The target was a flavin reductase family protein from Chloroflexota.

Target sequence: MKQGGAMSQVDGQSFKNILACWTAGITVVSVASRGDWQAITVNSFASVSMQPPFIVLNIANRLDIAAYIRREKHFAISILSDQQLELGKRFAGYYDHLRENRFEGLDCETSALGDPIIDESMAWLSCELQQRIDVGENSMILGKVVEGGWTDDKLPLLYHNRQWGVFQSQEDK

Starting nanobody, numbered sequentially along the chain: QVQLVESGGGLVQAGGSLRLSCAASGFTRTNYPMYWYRQAPGKEREWVAAIGFGGSYIEYADSVKGRFTISRDNAKNTVYLQMNSLKPEDTAVYYCYVRGSQKYWGQGTQVTVSA

Predicted complex (target, then binder):
């Protein structure tokens, strides 16, 4: 533990270090606009309400997908399995050669609202935009879930301490 | 070998009707949304209409609402654009479009509306 771990003012590096201690699942948030697809890897996904079914996520305002969500007012979320590490990296921008088409070589199902869904994901959600709240350089996106699916036979892709990981249960069986 | 083949274009008087078709083949999936775009001389290509696989997702550009109807026959993997009350400003090459792993465009079909 570094000296001075508790501070009255949190600087940017200390905040990043604190957040790195938190483990998150990996999602791909996607939206289509007139046949043009945008998607981004997001680990800020959380549930908000069961009835009505709401979720929240955070998107940087500078990204094209933020403008797509504002215009189209719908989006999809694919919750990635541990067999989908390369897709998690792809939509996080790790591969410069895919910059012009992040979906190269990928066929996708589409939701009833027309948004692409990542094949073989553990689960997916289709959302209508309920509310968008600007918070600094990001927006909180509140989505009302209108469609979704899941499977029982997959384990999640995880992100912890700036590392990609897999779930290992501490429950026997 | 993805192919999108448009047909049904032609010359028509203002106020008339045409029906465009786009037959799709070579796709691994048949459940993609399908789109119509058009490009008038000297102008950029513009979106006209969209239809989802189940038919529940249908949208139109404001300039064609109420005059154009998009529909789809999934058994034939074909999308249609019924164009009624045609105006000279509808003159354009009309393109079928599908987004999948890449952007797939048809060759286009010319629609000319005379005054």
């Amino acid at each position: 533990m570094k000296q001075g771990g508790a501070m009255s003012q949190v600087d940017g590096q200390s905040f990043k270090n604190i957040l790195a201690c938190w483990t998150a699942g990996i999602t791909v948030v996607s939206v289509a606009s007139r046949g043009d697809w945008q998607a981004i890897t997001v680990n800020s996904f959380a549930s908000v309400s069961m009835q009505p079914p709401f979720i929240v996520l955070n998107i940087a305002n500078r990204l094209d997908i933020a403008a797509y969500i504002r215009r189209e007012k719908h989006f999809a979320i694919s919750i990635l399995s541990d067999q989908q590490l390369e897709l998690g990296k792809r939509f996080a921008g790790y591969y410069d050669h895919l910059r012009e088409n992040r979906f190269e070589g990928l066929d996708c199902e589409t939701s009833a609202l027309g948004d692409p869904i990542i094949d073989e994901s553990m689960a997916w959600l289709s959302c209508e935009l309920q509310q968008r709240i600007d918070v600094g350089e990001n927006s909180m996106i509140l989505g009302k879930v209108v469609e979704g699916g899941w499977t029982d036979d997959k384990l999640p892709l995880l992100y912890h301490n700036r590392q990609w990981g897999v779930f290992q249960s501490q429950e026997d069986k | 070998q993805v192919q999108l083949v448009e047909s049904g274009g032609g010359l028509v008087q203002a106020g008339g009707s045409l029906r465009l078709s786009c037959a799709a083949s070579g796709f691994t999936r048949t459940n993609y949304p399908m789109y119509w775009y058009r490009q008038a001389p000297g102008k950029e290509r513009e979106w006209v209409a969209a239809i989802g696989f189940g038919g529940s997702y249908i949208e139109y550009a404001d300039s064609v609402k109420g005059r154009f109807t998009i529909s789809r026959d999934n058994a034939k993997n074909t999308v249609y654009l019924q164009m009624n009350s045609l105006k000279p400003e509808d003159t354009a090459v009309y393109y079928c479009y599908v987004r999948g792993s890449q952007k797939y465009w048809g060759q286009g079909t010319q629609v000319t509306v005379s005054a």

All structures and outcomes below came from computational prediction, and none was confirmed by experiment.

The first step, Y57P in the binder's CDR2, left the modelled interaction essentially unchanged. The tyrosine had packed against target L113, whereas proline only grazed A112 and L113. Binder Y32 gained a hydrogen bond to the backbone of target C108 and contact with T110, which may have offset the loss. The starting design remained the parent sequence.

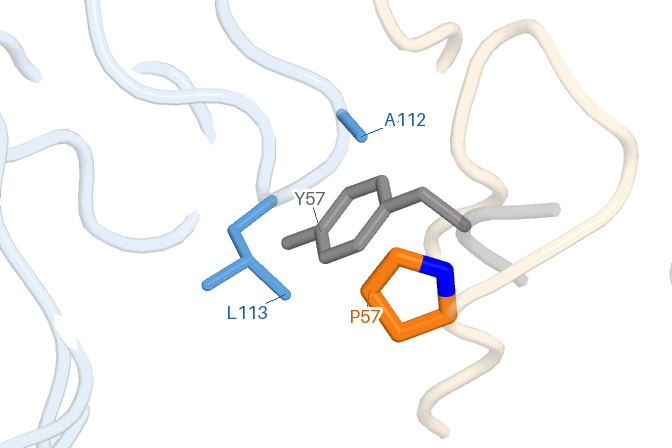
Binder Y57P beside target A112 and L113, with the old side chain in gray, the new one in orange and target residues in blue. Each close-up shows one of several predicted models, with close polar atoms joined by dashes; the text goes by what most predictions agree on, which may be fewer bonds.

In CDR3, R99N was predicted to diminish binding. The arginine had lain against target G35 and W37 and hydrogen-bonded to N101. Asparagine kept the W37 contact and bonded to the G35 backbone, but seemed too short to reach N101. New backbone bonds from binder S101 to target G105 and L106 did not compensate, and the mutation was dropped.

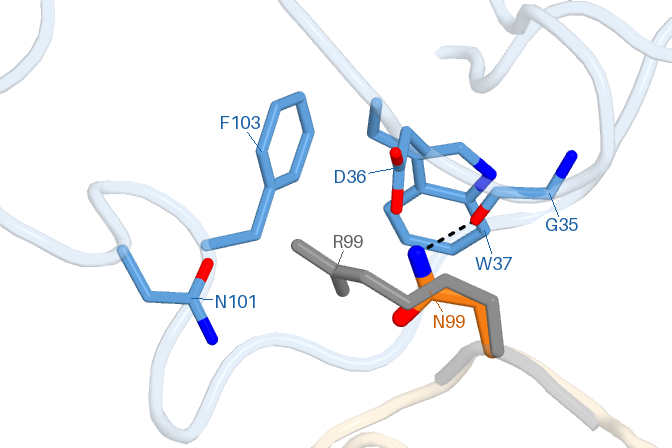
R99N with target G35, D36, W37, N101 and F103.

R99Q was also inferior by the score and was set aside. Glutamine still rested on target W37 but lost both the G35 packing and the N101 bond, while binder S101 gained a backbone bond to target G105. A somewhat longer amide apparently could not replace arginine's reach and charged tip.

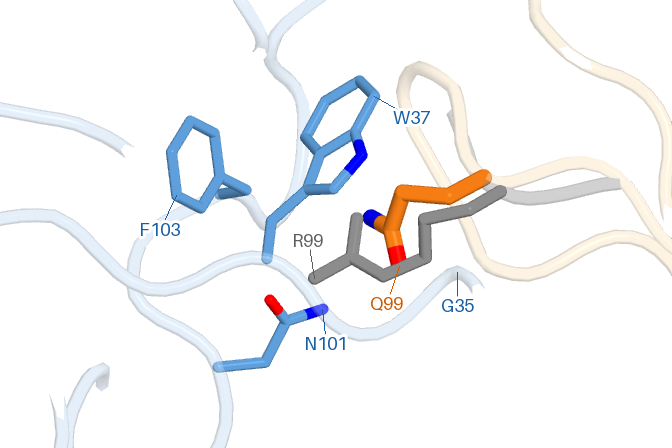
R99Q with target G35, W37, N101 and F103.

With Y35W in CDR1, the modelled interaction became much weaker. Both rings packed against target R34 and G35, but only tyrosine hydrogen-bonded to the G35 backbone. Losing the hydroxyl, perhaps together with the added bulk, was the likely cause, so Y35 stayed.

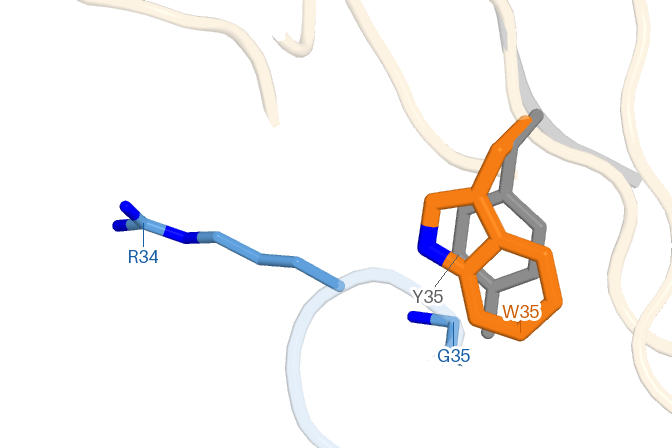
Y35W next to target R34 and G35.

The CDR2 mutation S56T made no appreciable difference to the score and was not adopted. Either side chain merely brushed target A112, so the extra methyl group had little to engage.

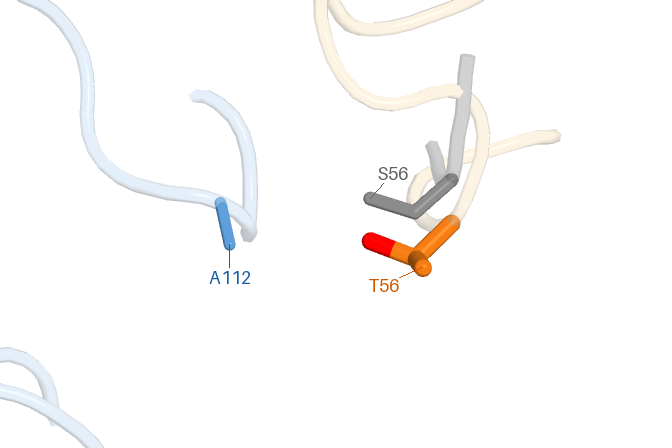
S56T near target A112.

Predicted binding likewise held steady with T28S in CDR1. Threonine and serine each made only marginal contact with target D107, and new packing of binder P33 on target G114 brought no evident benefit. The parent sequence was retained.

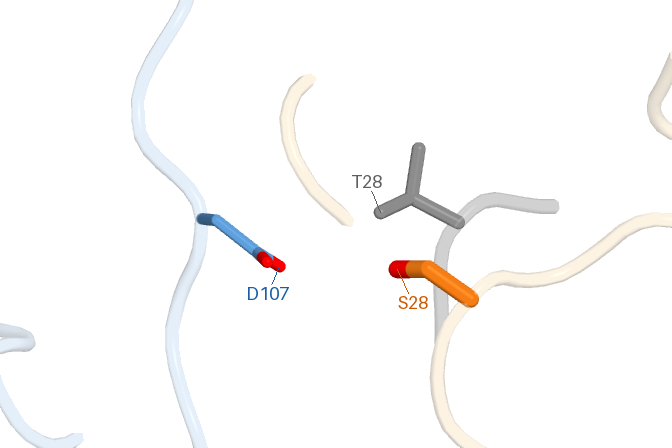
T28S near target D107.

The neighboring mutation R29K was predicted to boost binding and entered the parent sequence. Like arginine, lysine lay along target D107, C108 and E109 and formed salt bridges with E109 and D119, so a positive charge continued to complement this acidic patch. The only other difference was a lost hydrogen bond from binder Y32 to target D107, and the contacts did not explain the gain.

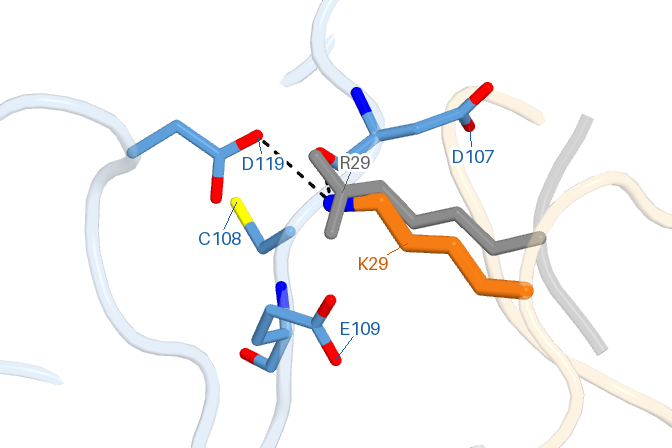
R29K among target D107, C108, E109 and D119.

On this new parent, R99G was far inferior by the score and was discarded. The model could not place the binder reliably, so no new contacts could be assigned. Glycine removed the side chain that had engaged target G35, W37 and N101, and may also have loosened CDR3.

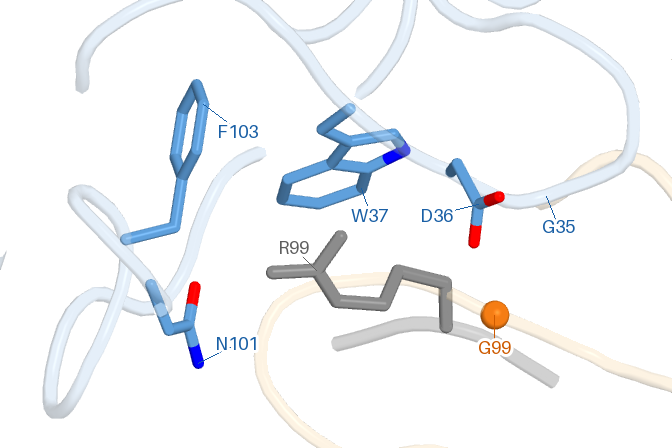
R99G with target G35, D36, W37, N101 and F103.

R99Q, now combined with K29, was predicted to diminish binding sharply. Glutamine packed on target W37 and bonded to its backbone, but again gave up G35 and N101, and binder S101 lost its own backbone bond to target N101. Gains elsewhere, at target G105, E109 and G114, were not enough. R99 was kept, as every replacement had lacked its link to N101 and fared worse.

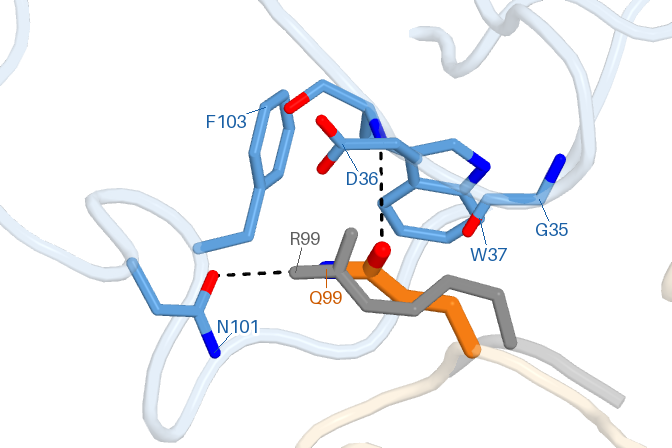
R99Q in the K29 background, with target G35, D36, W37, N101 and F103.

The modelled interaction got weaker with Y32E in CDR1, which was not carried forward. The tyrosine had only skimmed target D107, C108 and T110, and glutamate added a hydrogen bond to T110. However, binder K29 lost its packing on target D107, binder N31 its backbone bond to T110, and binder S101 its contact with L106. A carboxylate beside this acidic loop may have unsettled the surrounding contacts.

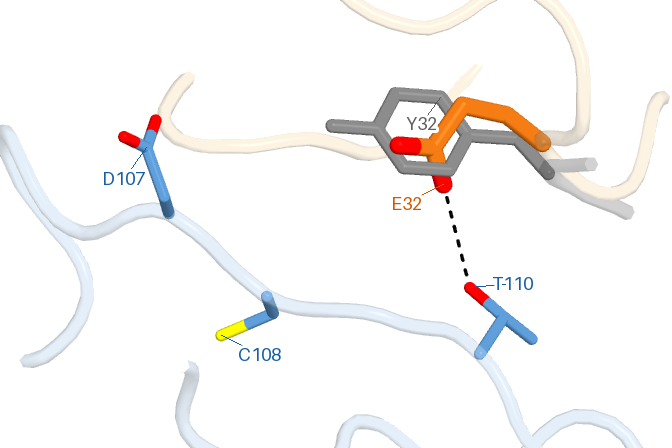
Y32E beside target D107, C108 and T110.

In the next step, N31R strengthened the modelled interaction and joined K29 in the parent sequence. Asparagine had hydrogen-bonded to target E109 and, through its backbone, to T110. Arginine packed along E109, used its backbone to bond with both residues, made further bonds to the T110 backbone and reached E147 for a salt bridge. Binder T30 also gained a backbone bond to target E109, and binder Y57 a contact with G114. The long cationic side chain appeared to suit the acidic surface and to seat CDR1 more closely.

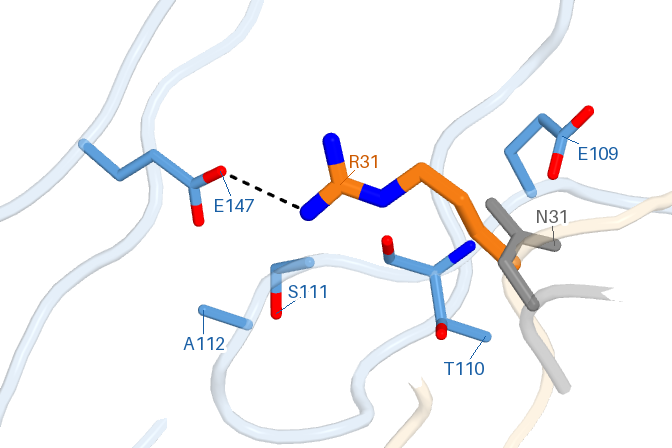
N31R with target E109, T110, S111, A112 and E147.

Y97L in CDR3 scored about level with the parent sequence and was not taken up. Tyrosine had packed on target G35 and bonded to its backbone, while leucine scarcely reached R34 or G35. Binder S101 also lost a bond to target D107. Compensation may have come from binder R99, which took up a bond to the G35 backbone, and from binder K103, which formed a salt bridge with target D36.

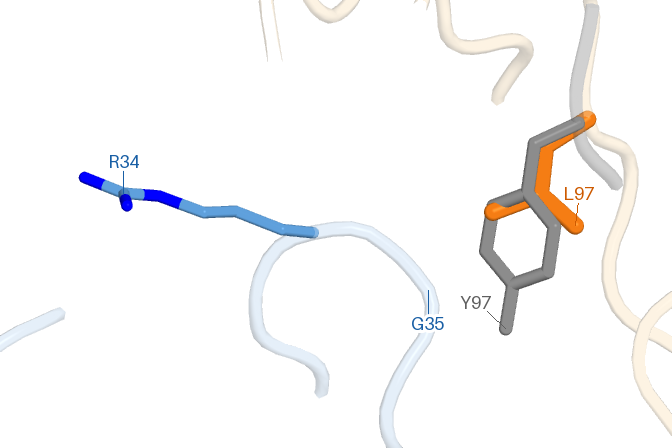
Y97L near target R34 and G35.

G100Q, also in CDR3, was superior by the score and was added to the parent sequence. Glycine had made only glancing contact with target W37, L106 and D107. Glutamine packed against D107 and hydrogen-bonded to the C108 backbone, plausibly filling unused space without adding negative charge, and binder T28 gained a bond to target D107. Binder R31 lost a bond to the target T110 backbone and its salt bridge with E147, suggesting that neither was essential.

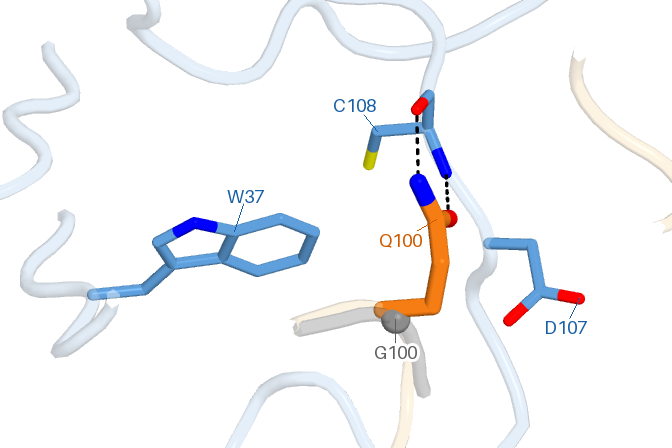
G100Q with target W37, D107 and C108.

Predicted binding fell steeply with S101Y, and the mutation was rejected. The serine had packed on target G105 and L106 and bonded to D107 through its hydroxyl. Tyrosine preserved the backbone bonds to target N101 and D107 and extended its packing to E104 and D107, but lost the side-chain bond. A small polar group seemed to fit this loop better than a broad ring.

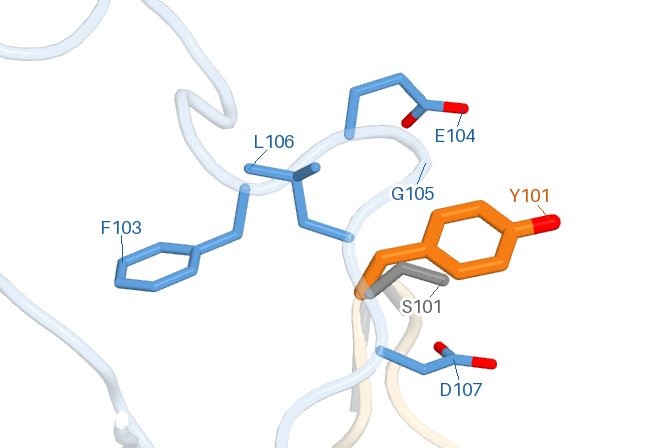
S101Y against target F103, E104, G105, L106 and D107.

Y35R made the modelled interaction weaker and was not kept. Arginine still touched target G35 but lost the bond to its backbone and the packing on R34, whose like charge may have repelled it. Binder R31 regained its salt bridge with target E147, but binder P33 and R99 lost their packing on target G114 and G35, respectively. As with tryptophan, the decline accompanied loss of the tyrosine's hydrogen bond.

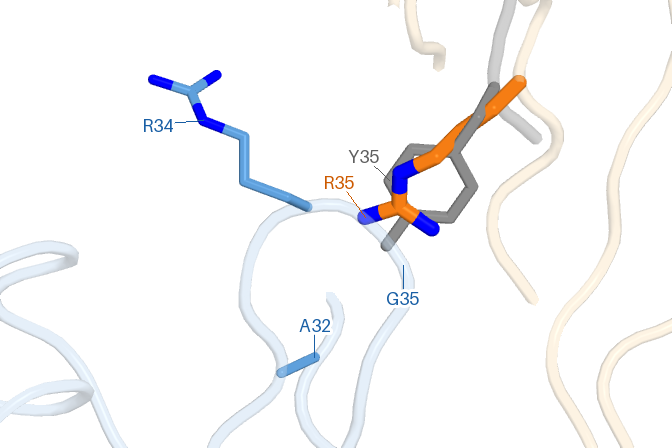
Y35R with target A32, R34 and G35.

Y57D was far inferior by the score, leaving the parent sequence unchanged. Aspartate gave up the packing on target L113 and only brushed it and A112. In CDR1, binder T28 lost its bond to target D107, and binder T30 and R31 their backbone bonds to E109. A salt bridge from binder K29 to target E109 and a bond from binder R99 to the G35 backbone did not make up for this. Because proline had shed the same packing harmlessly, albeit in an earlier parent, the negative charge was the likelier problem, particularly with binder E59 already close to target E72.

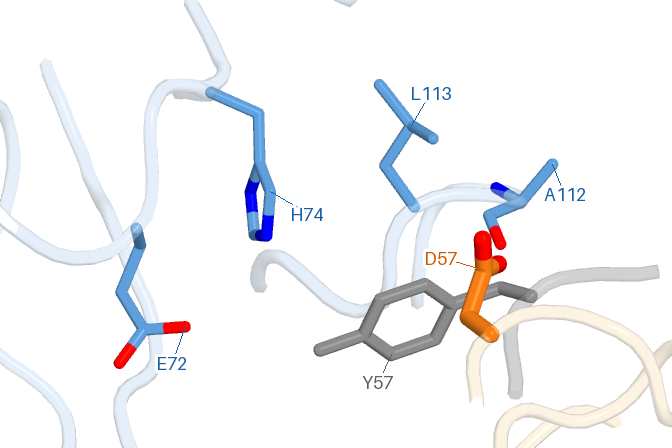
Y57D with target E72, H74, A112 and L113.

The best design carried R29K, N31R and G100Q. It was far superior to the starting nanobody by the score, and its interface was predicted with confidence.

Final sequence: QVQLVESGGGLVQAGGSLRLSCAASGFTKTRYPMYWYRQAPGKEREWVAAIGFGGSYIEYADSVKGRFTISRDNAKNTVYLQMNSLKPEDTAVYYCYVRQSQKYWGQGTQVTVSA

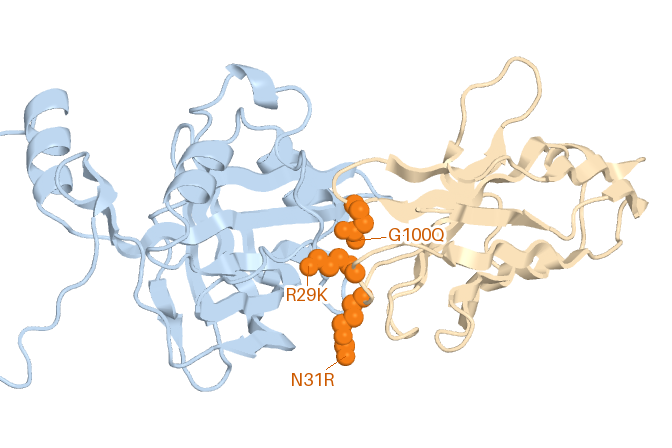
The final complex, with the target in pale blue, the binder in pale orange and the side chains that differ from the start as orange spheres.

Overall, the predictions favored a binder that met the acidic target loop around D107 to T110 with positive charge and hydrogen bonds. Lysine at binder position 29 paired with target D119, and arginine at 31 lay along E109 while its backbone bonded to E109 and T110. From CDR3, glutamine at 100 reached target D107 and C108, and a small hydroxyl side chain at 101 bonded to D107. At the target's R34 to W37 segment, the model preferred tyrosine at binder position 35, bonded to the G35 backbone, and arginine at 99, spanning G35, W37 and N101. Framework Y37 and W47 also contacted target R34 but were not varied.

Binder positions 28, 56, 57 and 97 each tolerated an uncharged substitution without predicted gain. The predictions disfavored acidic residues at 32 and 57, shorter neutral residues at 99, tryptophan or arginine at 35, and a bulky ring at 101, and extra contacts elsewhere did not rescue these changes.